# Reading a nanobody interface, one swap at a time

The binder covers a patch of strands and connecting loops on a nuclear transport factor 2 family protein from Achromobacter. This surface combines acidic side chains, hydrophobic side chains and exposed backbone. The binder is a nanobody of 114 residues, which meets it with three loops (CDR1, CDR2 and CDR3) and part of its framework.

Target sequence: MSPKDFAAVEAACIRLSVDFANAVDARDYDRVVQLFTPQGAFNTPTHSLHGAAEIGEFLRNRPVELETRHFCTNFQVELGGEGEASGRFYVVCYKGAGETAGRDVPATPAPIVAEYHDKYIEVVDGWWIAERNVHMVFQP

Starting nanobody: QVQLVESGGGLVQAEGSLRLSCLVSGDISSYAIAGWYRQAPGKQREFVARIFWNGGTKYADSVRGRFTISKDNSKKTLYLQMGSLQPEDTAVYYCRLRDSSSYWGQGTQVTVSS

Structure prediction before any mutation:
């Protein structure tokens, strides 16, 4: 495999995590579930979720007043077999439960730090998340 | 657990045709990728053809234009139509469903005589 081929795969896999984070923070949960394969797994410390219905329901149960910003860093992408890749990266997540009217910017506690361990698969013209495992590193 | 059972293998003369079937105990379109692999004696298992849940197919260069992968969701069956068979196509053929997990059939022998 050429260095250009790896770089294209790496960029595509990183884009999945950037898109996930932006979509979660924008409450675009339909977009989030579309990043996974049909039986894709999203495993948090408290939940084991499979497929669009379970992942979507979990996300839509987030409190309506909750504001989050997920920052993804330190990406490491490794090629696996044909059409397979894995990834590891850190996520720093700030949470605010701001009041509506009367406050300009909500307060936030110290952030959560997690490490995401992903498996990706290539399908037709793109890459999808087949498995995402969330491991907590630090929390307030 | 999904189960996969291949059938349709056998002995065929060079330039002949054969159709393999893979009966699946679940919905094939529930998996990101369905496909066929083969393993000749003394060689590593290699990709042959795959079909994706959102459409599209891909073939190994060695079989492109000679083999066609298809599926029939109502019959829960994945097919591999093999034409213009050559002795080099002799192998055990396996079907596979892949998503977060991977599932394999037991394999079916295809032998192409000259």
């Amino acid at each position: 495999m050429s260095p250009k081929d790896f770089a294209a795969v790496e960029a595509a896999c990183i884009r999945l995590s950037v898109d996930f984070a932006n979509a979660v923070d924008a409450r675009d949960y339909d977009r989030v579930v579309q990043l996974f394969t049909p039986q894709g797994a999203f495993n948090t410390p408290t939940h084991s979720l499979h497929g669009a219905a379970e992942i979507g329901e979990f996300l839509r149960n987030r409190p309506v007043e909750l504001e989050t910003r997920h920052f993804c860093t330190n990406f490491q992408v490794e090629l696996g077999g044909e059409g397979e890749a894995s990834g590891r990266f850190y996520v720093v997540c700030y949470k605010g439960a701001g009041e509506t009217a009367g406050r300009d910017v909500p307060a936030t506690p110290a952030p959560i730090v997690a490490e995401y361990h992903d498996k990706y698969i290539e399908v037709v013209d793109g890459w999808w998340i087949a498995e995402r495992n969330v491991h907590m590193v630090f929390q307030p | 657990q999904v189960q996969l059972v291949e059938s349709g293998g056998g002995l065929v003369q060079a330039e002949g045709s054969l159709r393999l079937s893979c009966l699946v105990s679940g919905d094939i379109s529930s998996y990101a990728i369905a496909g066929w692999y083969r393993q000749a004696p003394g060689k590593q298992r290699e990709f042959v053809a795959r079909i994706f849940w959102n459409g599209g197919t891909k073939y190994a260069d060695s079989v492109r234009g000679r083999f066609t992968i298809s599926k029939d969701n109502s019959k829960k069956t994945l097919y591999l139509q093999m034409g213009s068979l050559q002795p080099e196509d002799t192998a055990v053929y396996y079907c596979r469903l892949r998503d977060s997990s991977s599932y394999w059939g037991q394999g079916t022998q295809v032998t192409v005589s000259s």

Residues are numbered sequentially along each chain, without an antibody numbering scheme. All structures and binding outcomes here are computational estimates, and none has been measured. Each mutant makes one swap in the running best, initially the starting nanobody, and is compared with it.

## 1. Ala32Val

Q: What does Ala32Val, in the binder's CDR1, do to predicted binding?

A: It is greatly reduced, and the starting design stays. Ala32 rests its methyl group against the target's Thr37, whereas the valine mutant has no reliable modelled pose. Valine branches close to the backbone, so it may need more room than this spot offers.

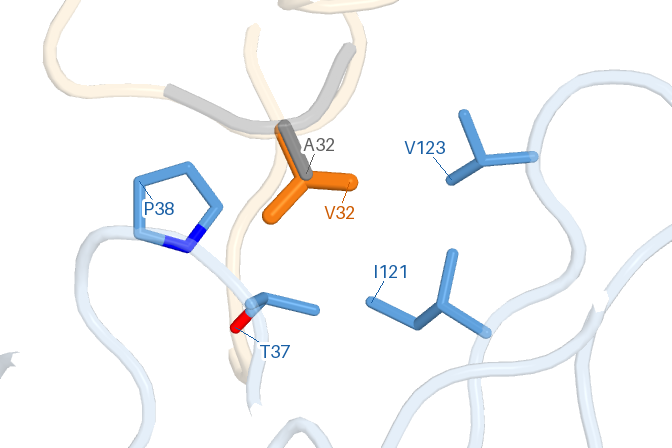
Ala32Val near target Thr37, Pro38, Ile121 and Val123, with the old side chain gray, the new one orange and target residues blue. The close-ups each come from a single predicted structure, whose polar contacts are dashed; a bond that most other predictions lack is treated as absent in the text.

## 2. Asp99Phe

Q: How does Asp99Phe, in CDR3, fare?

A: It is predicted to be strongly deleterious and is dropped. Asp99 hydrogen bonds to the target's Thr37 and the backbone of Gln39, and also lies against Gln39. With phenylalanine, no dependable complex emerges. A bulky ring probably cannot replace a small polar group that anchors the loop.

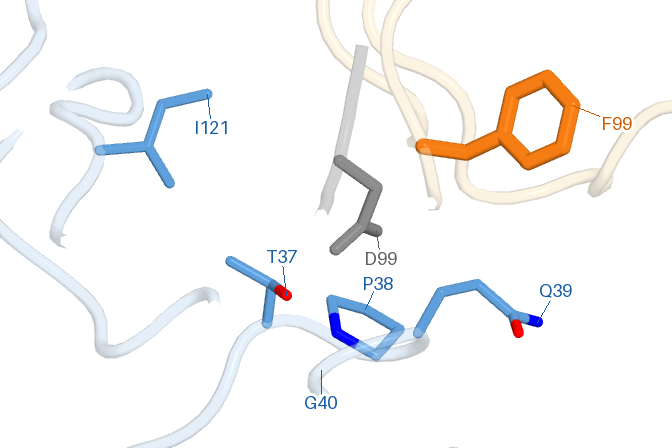
Asp99Phe beside target residues Thr37 to Gly40 and Ile121.

## 3. Asp99Ile

Q: What is expected of Asp99Ile?

A: It is expected to hurt badly, so aspartate stays. Isoleucine is smaller than phenylalanine, yet the binder's position is again uncertain. Neither side chain can hydrogen bond to the target's Thr37 or Gln39, which suggests that polarity matters here.

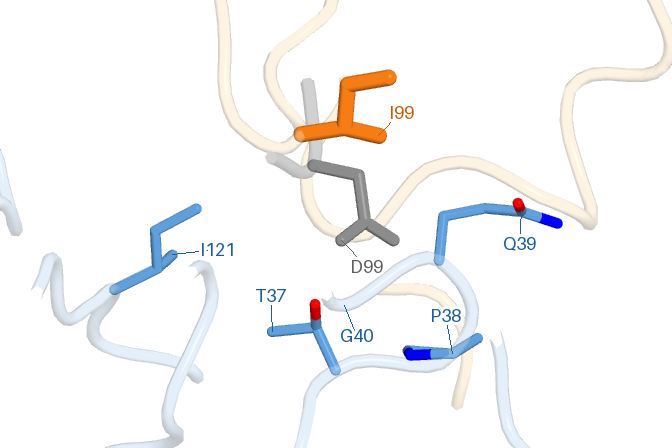
Asp99Ile with the target's Thr37 to Gly40 loop and Ile121.

## 4. Arg98Lys

Q: What follows from Arg98Lys, in CDR3?

A: Predicted binding is essentially unchanged, and the swap is not kept. Arg98 lies against the target's Glu84 and forms a salt bridge with it, while lysine leans on target Ile121 instead. The binder's Arg50 also trades its salt bridge with target Glu82 for a hydrogen bond to that residue's backbone. The charge pair at position 98 appears replaceable, perhaps because the new packing compensates.

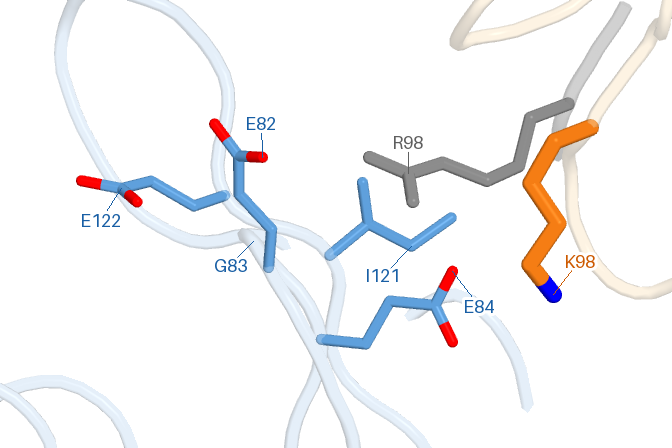
Arg98Lys among target Glu82, Gly83, Glu84, Ile121 and Glu122.

## 5. Asp99Arg

Q: How is Asp99Arg expected to affect binding?

A: Predicted binding is sharply reduced, and the running best stands. No trustworthy pose replaces the one in which Asp99 bonds to the target's Thr37 and Gln39. Arginine is polar, but it is long, positive and a hydrogen bond donor, so it is probably a poor stand-in for a compact acceptor.

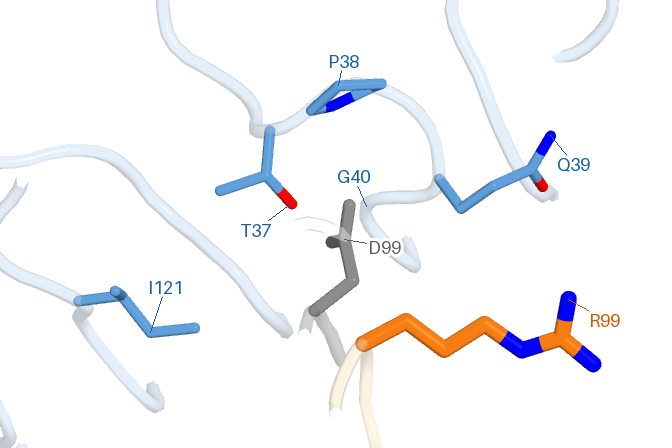
Asp99Arg near target Thr37, Pro38, Gln39, Gly40 and Ile121.

## 6. Asp99Gly

Q: What does Asp99Gly do?

A: This swap is predicted to be highly deleterious and is set aside. The mutant cannot be placed on the target with confidence. Glycine adds no bulk, so crowding alone cannot explain the results at this position. Losing the aspartate's hydrogen bonds is the likelier common cause, and glycine may also loosen CDR3.

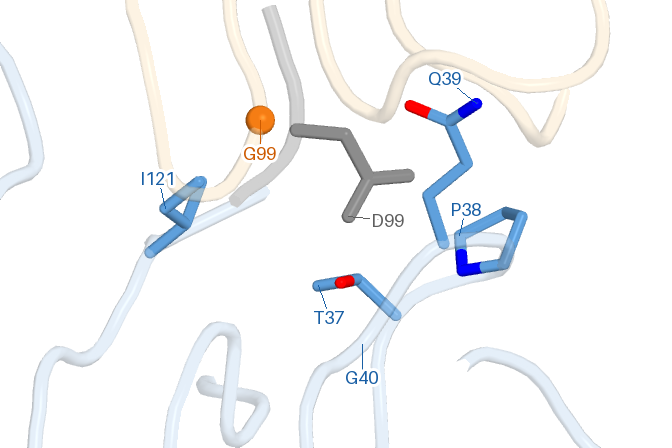
Asp99Gly alongside target Thr37 to Gly40 and Ile121.

## 7. Trp53Tyr

Q: Does Trp53Tyr, in CDR2, alter predicted binding?

A: It is predicted to be about neutral, and tryptophan is retained. Trp53 covers the target's Pro38, Val123 and Trp128. Tyrosine keeps Pro38 and Val123 but gives up Trp128. A smaller aromatic ring seems sufficient for this hydrophobic patch.

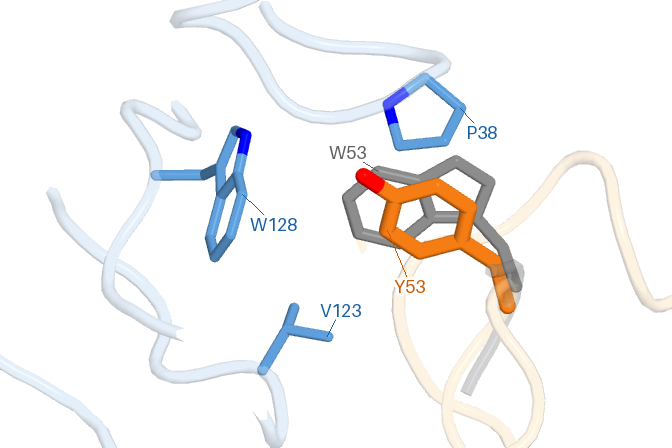
Trp53Tyr with target Pro38, Val123 and Trp128.

## 8. Asn54Tyr

Q: How does Asn54Tyr, next along CDR2, turn out?

A: It is expected to hurt severely and is discarded. Asn54 only grazes the target's Val123, Val124 and Trp128, yet tyrosine leaves the complex without a credible pose. Such light contacts do not explain the result. The ring may not fit, or asparagine may help shape the CDR2 turn.

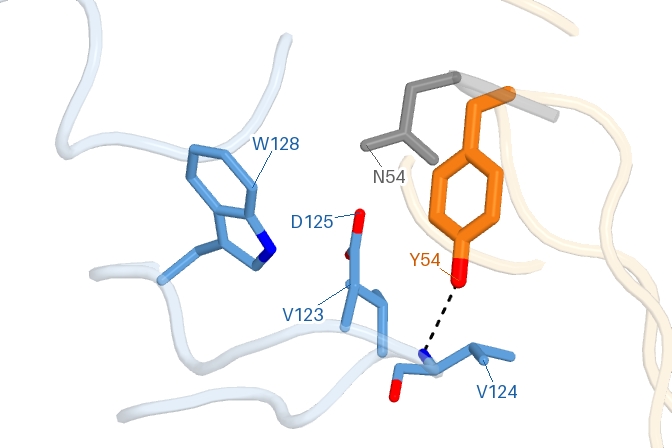
Asn54Tyr near target Val123, Val124, Asp125 and Trp128.

## 9. Arg98Pro

Q: What is the outcome of Arg98Pro?

A: Predicted binding is much reduced, so Arg98 remains. The arginine's contacts with target Glu84 give way to an unresolved pose. Lysine lost the same salt bridge with little predicted effect, so the backbone is the likelier problem. Proline restricts it and removes an amide hydrogen, which could distort CDR3 right beside Asp99.

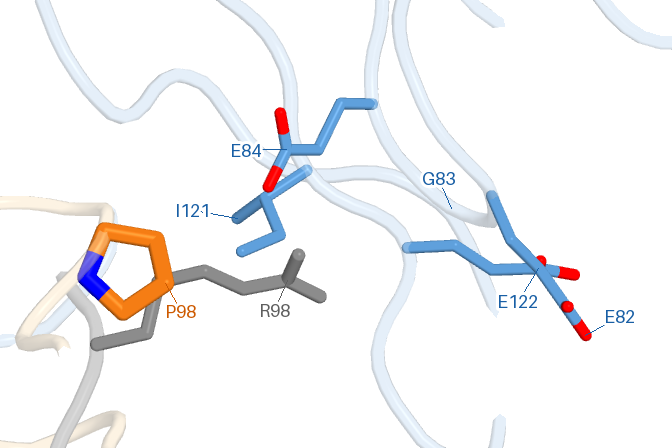
Arg98Pro beside target Glu82 to Glu84, Ile121 and Glu122.

## 10. Arg98Leu

Q: What is the outcome of Arg98Leu?

A: Predicted binding is improved, and this mutant becomes the running best. Leucine gives up the salt bridge but packs against both Glu84 and Ile121 of the target. The binder's Ser100 also settles against target Gly40, and Arg50 switches from a salt bridge with Glu82 to a bond with its backbone.

Lysine produced the same Arg50 switch without a predicted gain. The advantage more plausibly comes from a hydrophobic side chain that fits between Ile121 and the carbon portion of Glu84. A nearby acid does not always call for a positive partner.

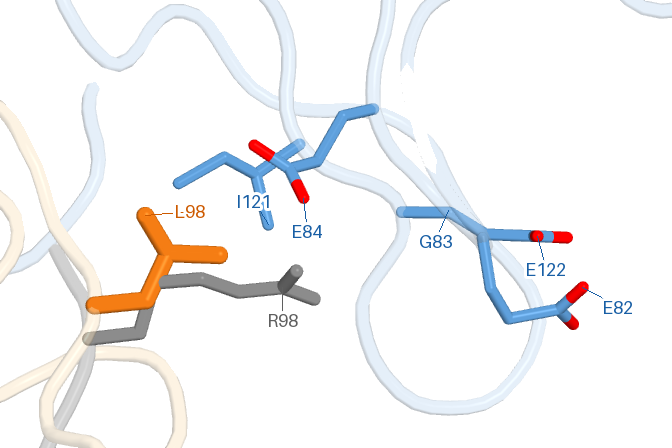
Arg98Leu among target Glu82, Gly83, Glu84, Ile121 and Glu122.

## 11. Asp99Glu

Q: With Leu98 in place, what does Asp99Glu do?

A: It is predicted to be strongly deleterious, and the running best holds. In the Leu98 design, Asp99 hydrogen bonds to the target's Thr37 and the backbones of both Gln39 and Gly40. Glutamate keeps the charge but yields no reliable pose. Its extra methylene probably carries the carboxylate past the spot where those bonds can form.

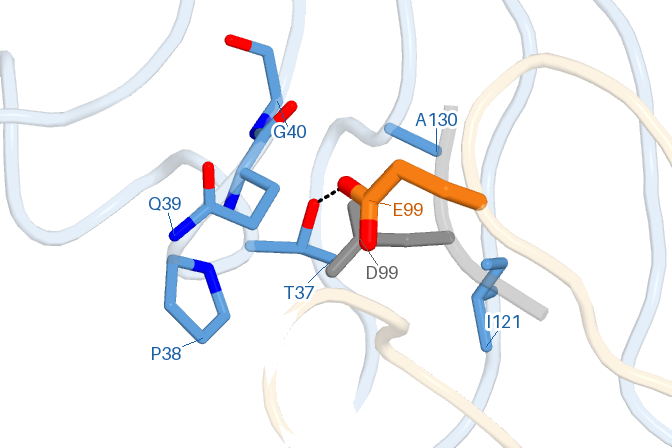
Asp99Glu with target Thr37 to Gly40, Ile121 and Ala130.

## 12. Ser100Ala

Q: How does Ser100Ala, in CDR3, compare with the running best?

A: Predicted binding is about unchanged, and serine stays. Ser100 hydrogen bonds to the backbone of target Gln39 and touches Gly40. Alanine loses the bond but packs against Gly40 and Ala41. Either the bond contributes little or the added packing offsets its loss.

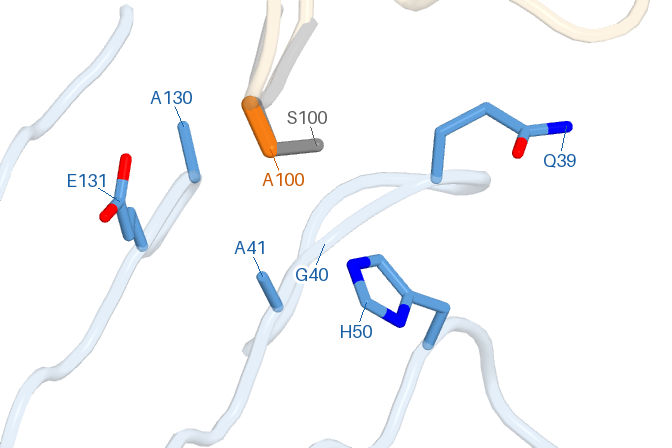
Ser100Ala near target Gln39, Gly40, Ala41, His50, Ala130 and Glu131.

## 13. Arg96Val

Q: What is expected of Arg96Val, at the base of CDR3?

A: It is expected to hurt and is not carried forward. Arg96 forms a salt bridge with the target's Glu84, while valine makes no consistent contact. The binder's Leu98 also loses its packing against Glu84 and Ile121. Arg96 may therefore both pair with the acid and hold its neighbour in place, so what works at one arginine need not work at another.

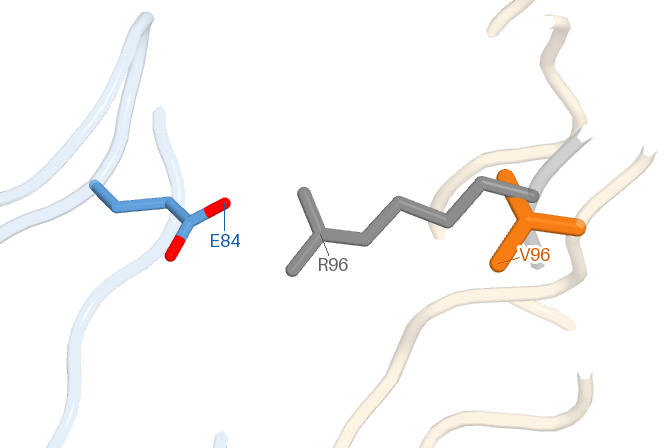
Arg96Val with target Glu84.

## 14. Tyr31Ile

Q: What does Tyr31Ile, in CDR1, do to predicted binding?

A: It is greatly reduced, so tyrosine is kept. Tyr31 lies against the target's Gln39, but isoleucine finds no lasting contact. Other binder residues shift too: Ala32 moves from Thr37 to Gln39, Ile33 and Trp53 meet Thr37, and Arg50 stops packing on Glu82. This rearrangement suggests that the tyrosine ring helps set how the whole binder sits.

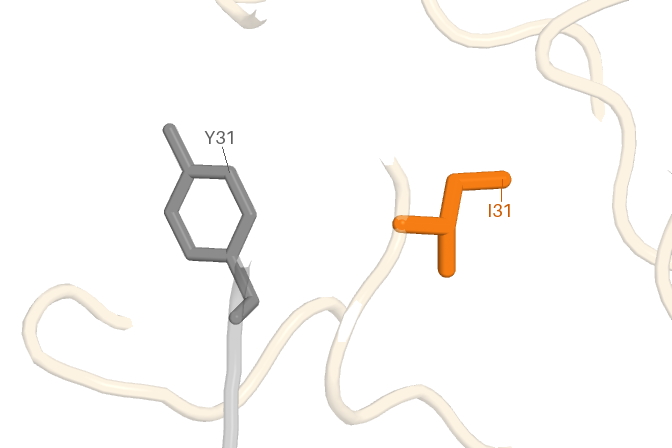
Tyr31Ile, with the old binder laid onto the new pose and no target residue close enough to draw.

## 15. Phe52Leu

Q: How does Phe52Leu, in CDR2, fare?

A: Predicted binding is reduced, and the swap is dropped. Both side chains pack against the target's Val123 and Val124. The mutant even adds packing between binder Ala32 and target Ile121, and a salt bridge between binder Lys58 and target Glu122. The contacts alone do not account for the outcome, though a flat ring may cover the valines better than leucine does.

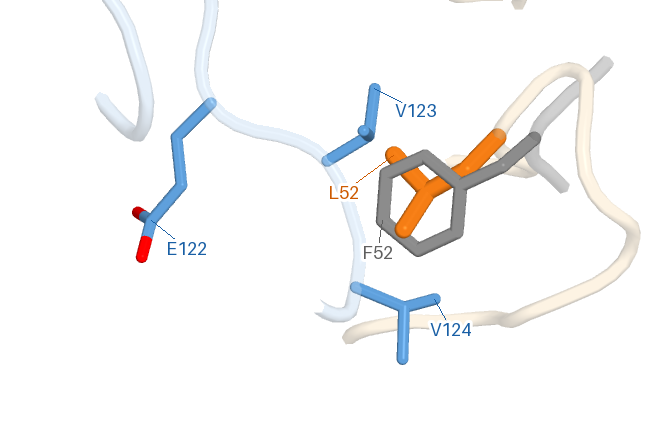
Phe52Leu beside target Glu122, Val123 and Val124.

## 16. Asp99Gln

Q: What follows from Asp99Gln?

A: It is expected to hurt greatly, and Asp99 stays. The aspartate's bonds to target Thr37, Gln39 and Gly40 give way to an uncertain pose. Glutamine can hydrogen bond, but it is longer and uncharged. Together with glutamate, it suggests that this loop needs acceptors at just the reach that aspartate provides.

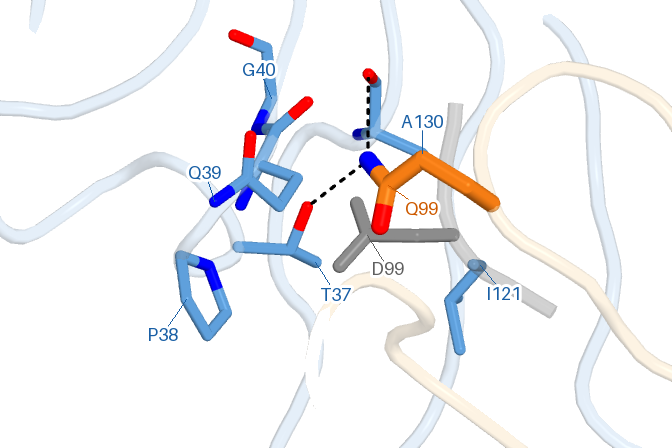
Asp99Gln near target Thr37 to Gly40, Ile121 and Ala130.

## 17. Ile33Val

Q: How does Ile33Val, in CDR1, turn out?

A: It is predicted to be beneficial and joins Leu98 in the running best. In the Leu98 design, Ile33 packs against the target's Ile121, while the shorter valine only brushes Ile121 and Glu122. Lighter contact does not itself explain a gain. Removing one carbon may relieve crowding near Ile121, which Leu98 also touches.

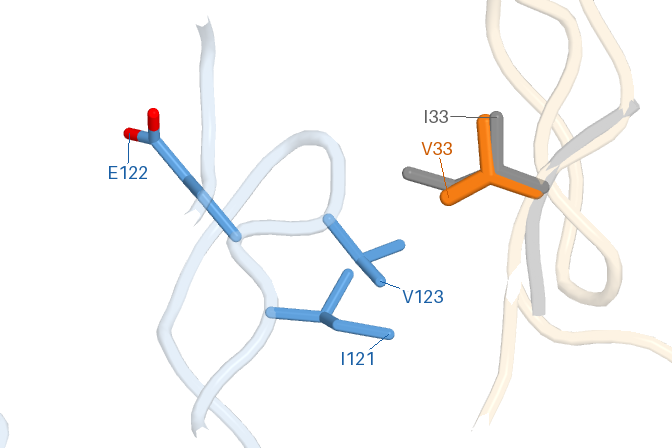
Ile33Val with target Ile121, Glu122 and Val123.

## 18. Ala32Phe

Q: With Val33 and Leu98 in place, what does Ala32Phe do?

A: Predicted binding is sharply reduced, and the running best stands. Ala32 still sits against the target's Thr37, and the phenylalanine mutant has no dependable pose. As with valine, the simplest inference is that the space is too tight for a larger side chain.

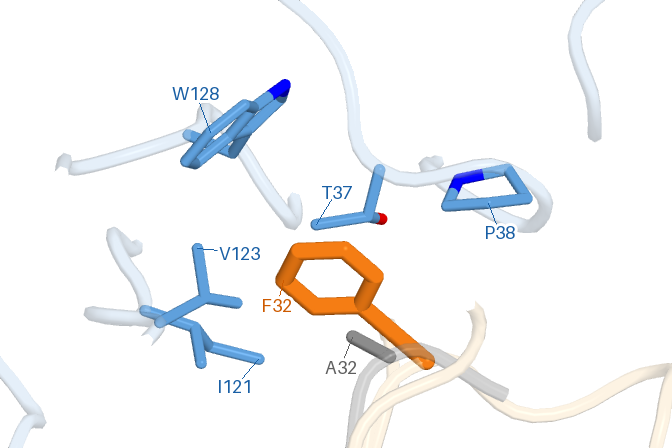
Ala32Phe among target Thr37, Pro38, Ile121, Val123 and Trp128.

## The best design

The best design carries Arg98Leu and Ile33Val. Its predicted binding is greatly improved over the start, and its interface is modelled with confidence.

Final nanobody: QVQLVESGGGLVQAEGSLRLSCLVSGDISSYAVAGWYRQAPGKQREFVARIFWNGGTKYADSVRGRFTISKDNSKKTLYLQMGSLQPEDTAVYYCRLLDSSSYWGQGTQVTVSS

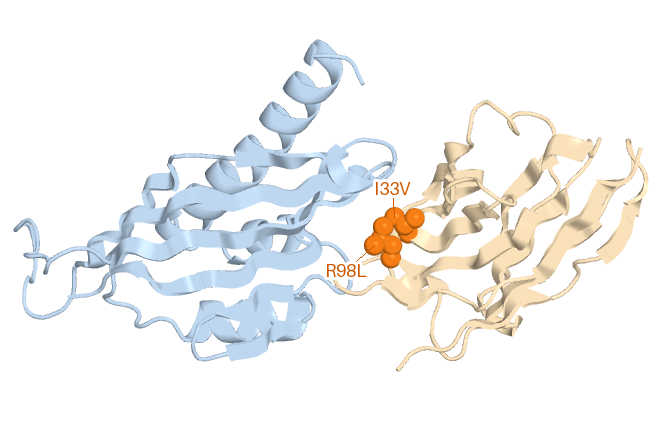
The whole final complex, with the target pale blue, the binder pale orange and the side chains that differ from the start as orange spheres.

## What this target wants from a binder

At the target's Thr37 to Gly40 loop, the predictions favor a precise fit. Binder Asp99 supplies hydrogen bonds, and none of the hydrophobic, positive, longer or minimal replacements tried can stand in for it. Tyr31 lays a ring against Gln39, and Ala32 fits closely against Thr37. Position 100 accepts serine or alanine.

Around the target's Glu84 and Ile121, the predictions favor Arg96 for the salt bridge, leucine at binder position 98 for packing, and valine over isoleucine at 33. In the final model, binder Phe47, Arg50 and Lys58 also engage target Glu82, though none of them was swapped.

On the hydrophobic patch formed by the target's Pro38, Val123, Val124 and Trp128, the predictions favor aromatic side chains: phenylalanine at binder position 52, and tryptophan or tyrosine at 53.

The changes predicted to hurt, and so best avoided, are replacing Asp99, enlarging Ala32, trading the rings at 31 and 52 for aliphatic side chains, and placing tyrosine at 54, valine at 96 or proline at 98.